Target, a flavodoxin-like domain-containing protein from Bacillota: MEHDINLNIHYTAPKEVWEKIDTVYLSMPYWAGDKNGPRWMGKDIDLWASVEPSGIQIAGTMPNDIWEGWYALLKKRLTEVLGYEIGEPEEGYDFKYFD

Starting minibinder: EPRYRRTLEVRPLDDGKVEAFWRRYRRVPGSPDEWELVREVVLVFDSLEAVLDMLRRLYERSFEFR

Structure prediction before any mutation:
Amino acid sequence: MEHDINLNIHYTAPKEVWEKIDTVYLSMPYWAGDKNGPRWMGKDIDLWASVEPSGIQIAGTMPNDIWEGWYALLKKRLTEVLGYEIGEPEEGYDFKYFD
Amino acid sequence: EPRYRRTLEVRPLDDGKVEAFWRRYRRVPGSPDEWELVREVVLVFDSLEAVLDMLRRLYERSFEFR
């Protein structure tokens, strides 16, 4: 199953915010390192993160039943460290602008 | 061989602002010369300088996966 979503974290976020995001990324199940950018890998799992004009991107392959829990956990942990509700802009989640 | 291709098209607007079309394509499996559009974002900036600042920030945090 392929996934490709953007979250309401804007590319203008300052270094301190990216450091918090990076701590969340490495905390997630299946973390496989960031040699070529953040990756999560396992059986039938190959996810990566990037940054796009419409927010951070999480994309790749993961079985839907695992994805639902994993993605909810990612959004929850990002919300906790960033202090505002993290979600997809298309679902009505506003960006927080830092600069 | 890259799996993704990204393009940025920039057009001036009448009021001095700039319209940017950011597009991401994926290579069609089994067809190495074919690309399918998978995301498009249309943005308006106050200036070309703002577009260049966006590109710099994206470059710092974006990597291709292969």

All structures and binding outcomes below are computed predictions, with no experimental measurements behind them.

## Candidate 1: S62A

After the loop mutation S62A, the binder was predicted to bind about as before. S62 had hydrogen-bonded to the backbone of target V51, whereas alanine only grazed target S50 and V51. Binder V41 also lost its packing against target S54. The serine hydroxyl appeared dispensable, and the starting design remained the baseline.

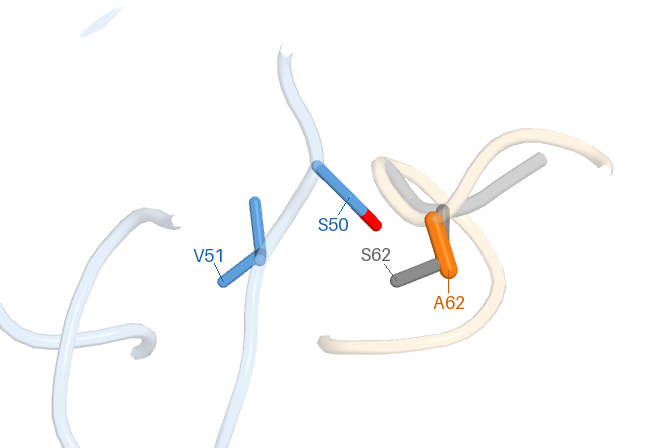
S62A beside target S50 and V51, with the old side chain in gray, the new one in orange and target residues in blue. Only one of the repeated predictions is pictured each time, with dashes for its possible hydrogen bonds; some don't hold up in repeat predictions, and the text doesn't count them.

## Candidate 2: M54D

The binder was altered by M54D in its helix. Its predicted grip was thereby loosened, and the mutation was dropped. M54 had rested against target Y11 and P53, but the variant could not be placed reliably on the target. A short, charged aspartate probably suited these rings less well than a flexible, nonpolar methionine.

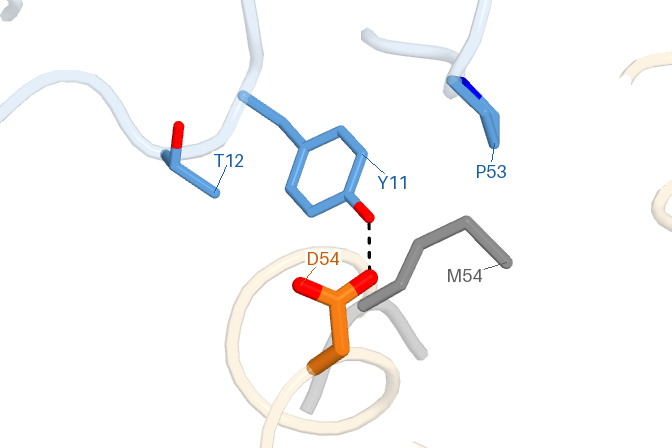
M54D with target Y11, T12 and P53.

## Candidate 3: R39V

The R39V variant, mutated in strand 3, was much like the baseline in predicted binding and was not kept. Binder R39 had formed salt bridges with target D4, E52 and E90 and a hydrogen bond to target N6. Valine merely brushed target N6 and S54. Binder R24 gained a hydrogen bond to that asparagine, which may have offset part of the loss.

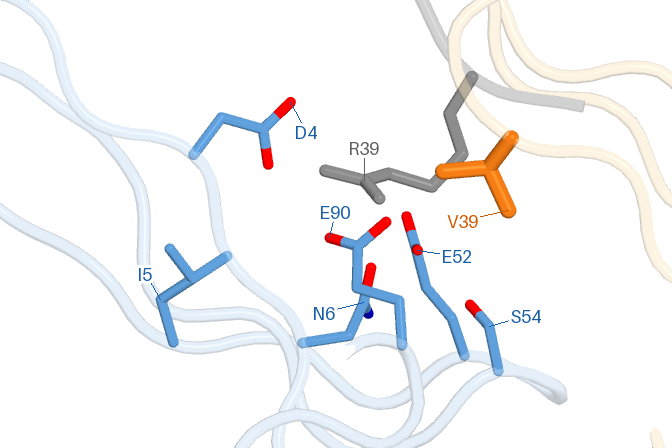
R39V with target D4, N6, E52, S54 and E90.

## Candidate 4: R26H, V41H, F63S

All told, the R26H/V41H/F63S variant bound about the same in the model, and the baseline stood. In strand 2, H26 exchanged a salt bridge with target E2 for hydrogen bonding and packing with target D4. In strand 3, H41 stayed against target S54 and added a hydrogen bond to it. In the loop, S63 gave up packing against target N36 and G37 for hydrogen bonds with target A49 and S50. The new polar contacts brought no net gain, perhaps because they competed with water or only balanced what was lost.

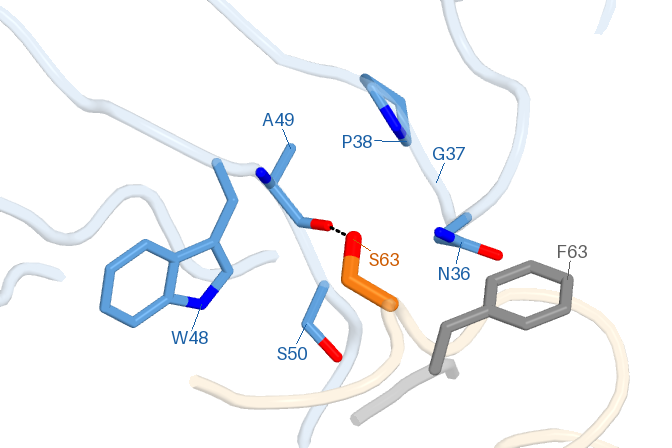
F63S with target N36, G37, A49 and S50.

## Candidate 5: F65Y

After F65Y in the C-terminal loop, the binder was expected to bind much as before, and the mutation was not retained. Tyrosine preserved the ring's packing against target R39 and W48 and added a hydrogen bond to that arginine. Binder F63 gained contact with target P38, while binder V41 lost its packing against target S54. The extra hydroxyl seemed tolerated but of little value.

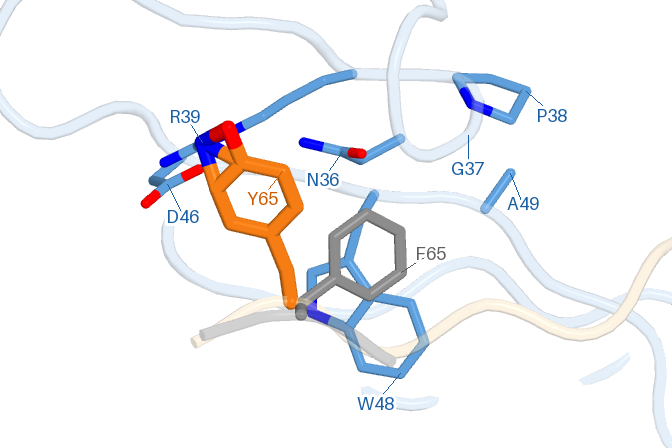
F65Y with target P38, R39 and W48.

## Candidate 6: R6Y, L43E

The binder was altered by R6Y in strand 1 and L43E in strand 3. Its modelled grip was tightened, and both mutations entered the baseline. R6 had lightly touched target W48, and Y6 made similarly faint contact with target E52. L43 had lain against target P53, whereas E43 found no lasting partner. Binder F65 also lost its packing against target W48. These contacts did not explain the gain, and neither mutation was tested alone.

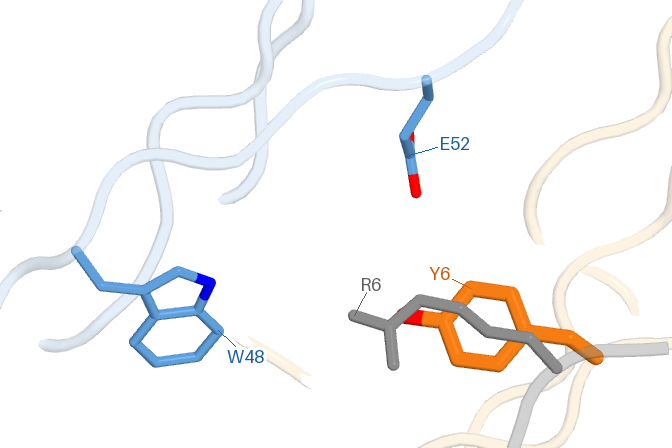
R6Y with target W48 and E52.

## Candidate 7: V41A, R57L

The V41A/R57L variant was predicted to be a far weaker binder than the baseline and was discarded. V41 had packed against target P53 and S54, and helix residue R57 against target Y11. No dependable binding mode emerged for the variant. Shortening both side chains may have removed support for these target loops, although the two effects could not be separated.

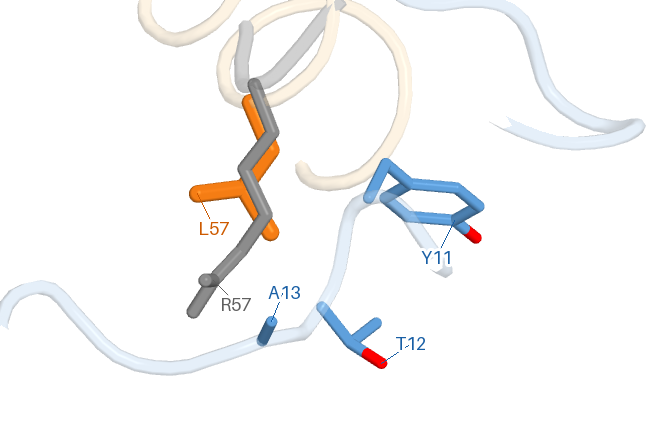
R57L with target Y11, T12 and A13.

## Candidate 8: W22H, F45W, S62W

All told, the W22H/F45W/S62W variant bound far more weakly in the prediction and was rejected. W22 in strand 2 had covered target E52 and P53, F45 in strand 3 had skimmed target Y11, and S62 had bonded to the backbone of target V51. The variant's position was too uncertain to assign new contacts. A smaller ring at binder position 22, or crowding by either new tryptophan, could have been responsible.

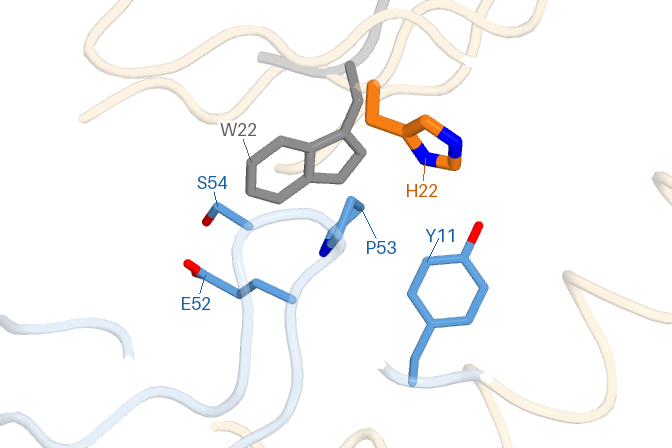
W22H with target Y11, E52, P53 and S54.

## Candidate 9: V41T, R61M, E64Y

After V41T, R61M and E64Y, the binder was predicted to bind far more loosely, leaving the baseline unchanged. Helix residue R61 had lain against target W18 and V51 and formed a salt bridge with target D22. V41 had contacted target P53 and S54, while loop residue E64 had scarcely reached target W48. Methionine removed a charge and threonine made a packing position more polar, but without a reliable model of the complex the cause remained open.

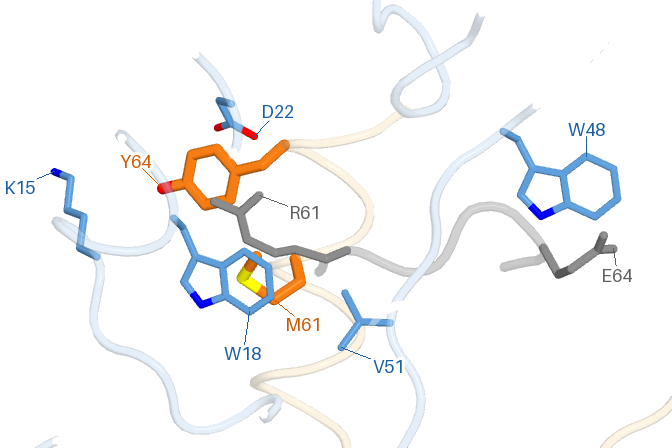
R61M and E64Y, with the variant overlaid on the earlier design's pose, near target W18, D22, W48 and V51.

## Candidate 10: R24K, F45W, R57Y

The binder was altered by R24K, F45W and R57Y. Its computed grip was greatly loosened, and none was kept. In strand 2, K24 retained arginine's salt bridges with target D4 and E52. Y57 stayed against target Y11, and W45 now packed there too. Elsewhere, binder Y4 and M54 lost their packing against target W48 and P53, respectively, and binder E64 approached the like-charged target E52. The larger rings may have shifted the binder, though the lysine could also have contributed.

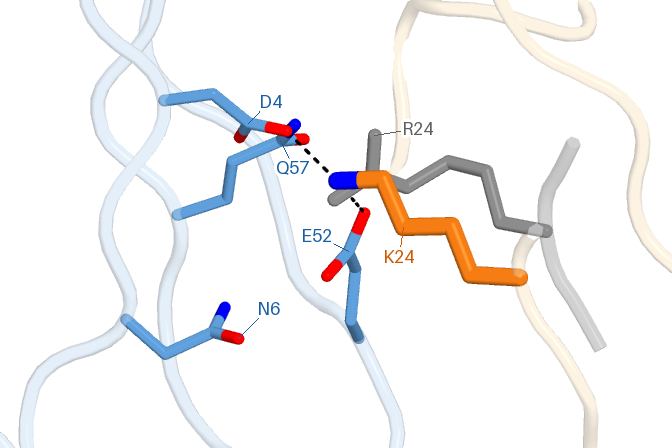
R24K with target D4, N6, E52 and Q57.

## Candidate 11: S31T, S62G, E64R

The S31T/S62G/E64R variant was a far stronger predicted binder than the baseline and replaced it. Loop position 31 had no persistent target contact before or after. G62 lost the hydrogen bond to target V51, but R64 bonded through its backbone to target S50, where glutamate had only grazed target W48. Binder F63 moved from target N36 and R39 onto V51, and binder R24 gained a hydrogen bond to target N6. Glycine may have let the loop resettle, and arginine may have better suited an acidic target, but neither effect was isolated.

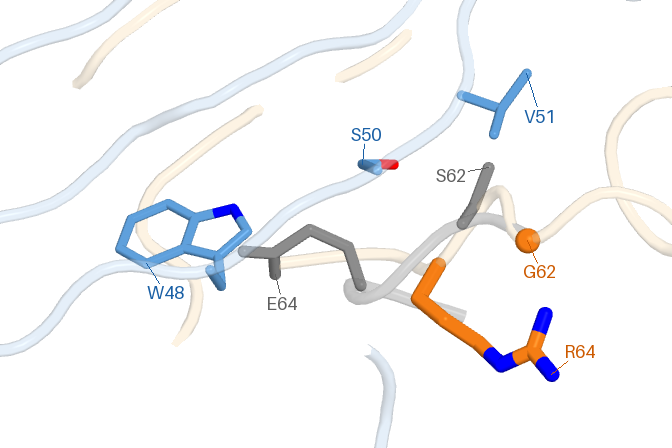
S62G and E64R with target W48, S50 and V51.

## Candidate 12: F63I

All told, the F63I variant was computed to bind more strongly, and it became the baseline. Isoleucine sat against target V51 as phenylalanine had. The neighbouring binder residue R64 gained packing against target N36 and S50 and a hydrogen bond to the N36 backbone, while binder R3 left target W48. The smaller, branched side chain probably helped the loop fit more closely.

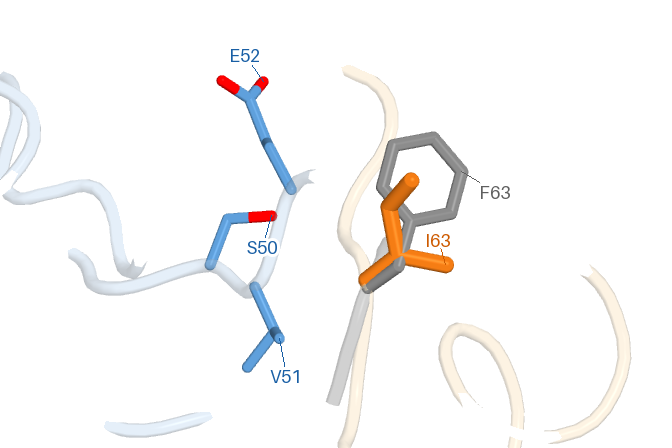
F63I with target S50, V51 and E52.

## Candidate 13: R24K, R39E, R61L

After R24K, R39E and R61L, the binder was expected to bind much more loosely, and the variant was set aside. K24 kept the salt bridges but lost the hydrogen bond to target N6. E39 traded hydrogen bonds with target D4 and N6 for bonding to target S54, and lay near the negative charge of target E52. L61 still met target W18 and V51 and also reached target Y11. Repulsion and lost hydrogen bonds at the acidic patch were plausible causes.

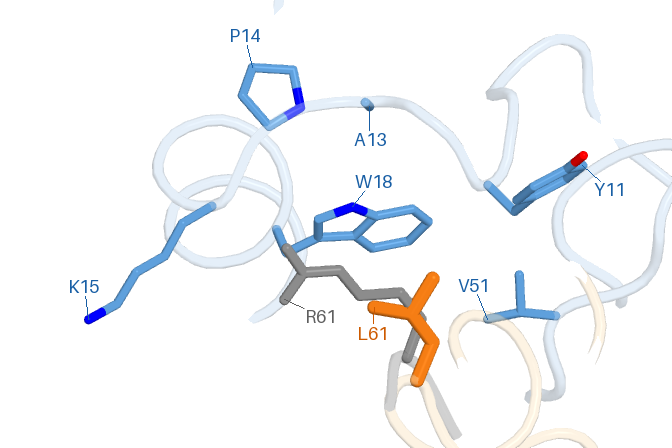
R61L with target Y11, W18 and V51.

## Candidate 14: V41R, R66E

The binder was altered by V41R and, at its C-terminus, R66E. Its predicted hold was greatly weakened, so the baseline stood. R41 formed a salt bridge with target E90 but abandoned valine's packing against target P53 and S54. R66 had rested on target W48 despite the nearby positive charge of target R39, whereas E66 made no stable contact. Lost packing may have outweighed the better charge pairing at these positions.

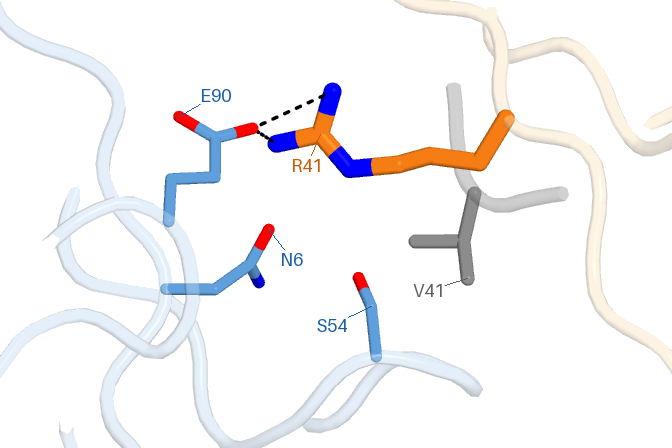
V41R, with the old binder overlaid on the new pose, near target N6, S54 and E90.

## Candidate 15: Y6F, V41M, R64H

The Y6F/V41M/R64H variant was modelled as a much weaker binder than the baseline and was dropped. F6 lost tyrosine's faint contact with target E52, and M41 packed against target P53 but no longer S54. H64 kept the hydrogen bonds to target N36 and S50 but lost arginine's packing against target N36 and W48. Reduced packing was again a possible cause, though no single mutation could be blamed.

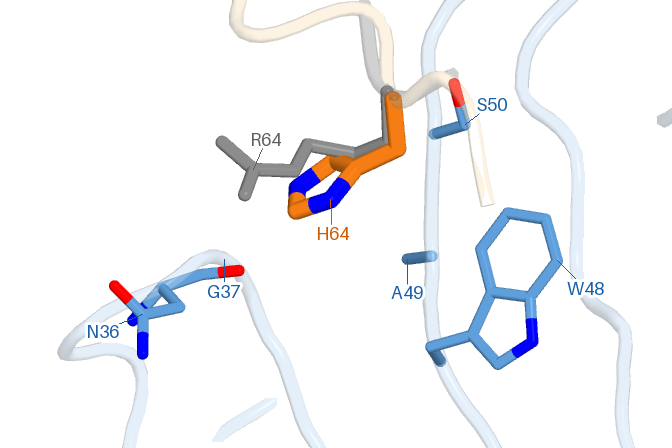
R64H with target N36, W48 and S50.

## Candidate 16: R24L

All told, the R24L variant was predicted to bind far more weakly and was not kept. R24 had formed salt bridges with target D4 and E52 and a hydrogen bond to target N6. Leucine only brushed target D4, E52 and Q57, and binder W22 also lost its packing against target E52. New polar contacts from binder Y6 and R39 did not compensate. This single mutation suggested that the acidic patch needed a long, positive side chain here.

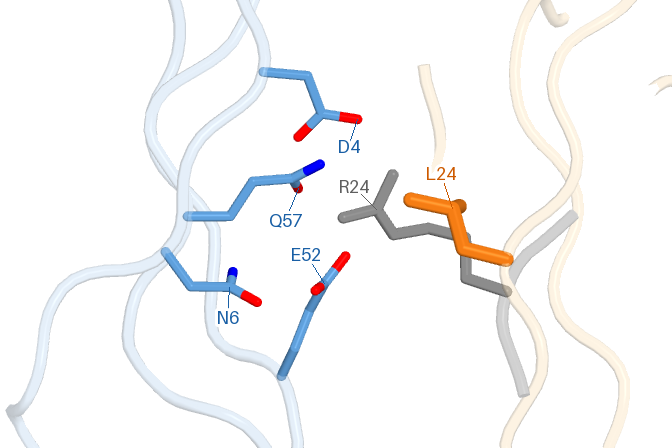
R24L with target D4, N6, E52 and Q57.

## Final design and target preferences

The best design was candidate 12, carrying R6Y, S31T, L43E, S62G, F63I and E64R: EPRYRYTLEVRPLDDGKVEAFWRRYRRVPGTPDEWELVREVVEVFDSLEAVLDMLRRLYERGIRFR

It was predicted to bind far more strongly than the starting design, and its interface was modelled with confidence.

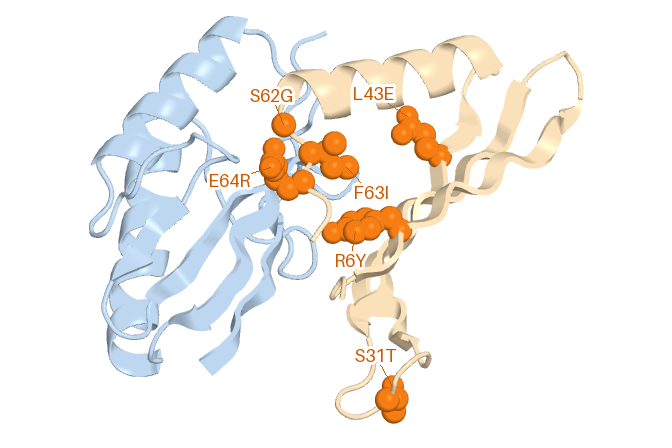
The final complex, with the target in pale blue, the binder in pale orange and side chains that differ from the start as orange spheres.

The predictions favored arginine at binder position 24, facing target D4, N6 and E52. Leucine there was very costly, and lysine appeared only in much weaker combinations. Nearby, binder position 39 tolerated valine in the starting design, while glutamate brought like charges together.

Around target Y11, W18 and V51 to S54, the favored designs retained packing from binder W22, V41, M54 and L58 and the long side chains of R57 and R61. Histidine at binder position 41 was tolerated in one combination, but alanine, threonine, arginine and methionine each accompanied large predicted losses, always alongside other mutations.

Along target N36, W48, S50 and V51, the predictions favored a binder loop with flexible G62, branched nonpolar I63 and long, positive R64, with binder Y4 and R66 also covering the tryptophan. They argued against placing aspartate at binder position 54, removing the charge at position 24 and, less certainly, giving up close packing to gain a salt bridge.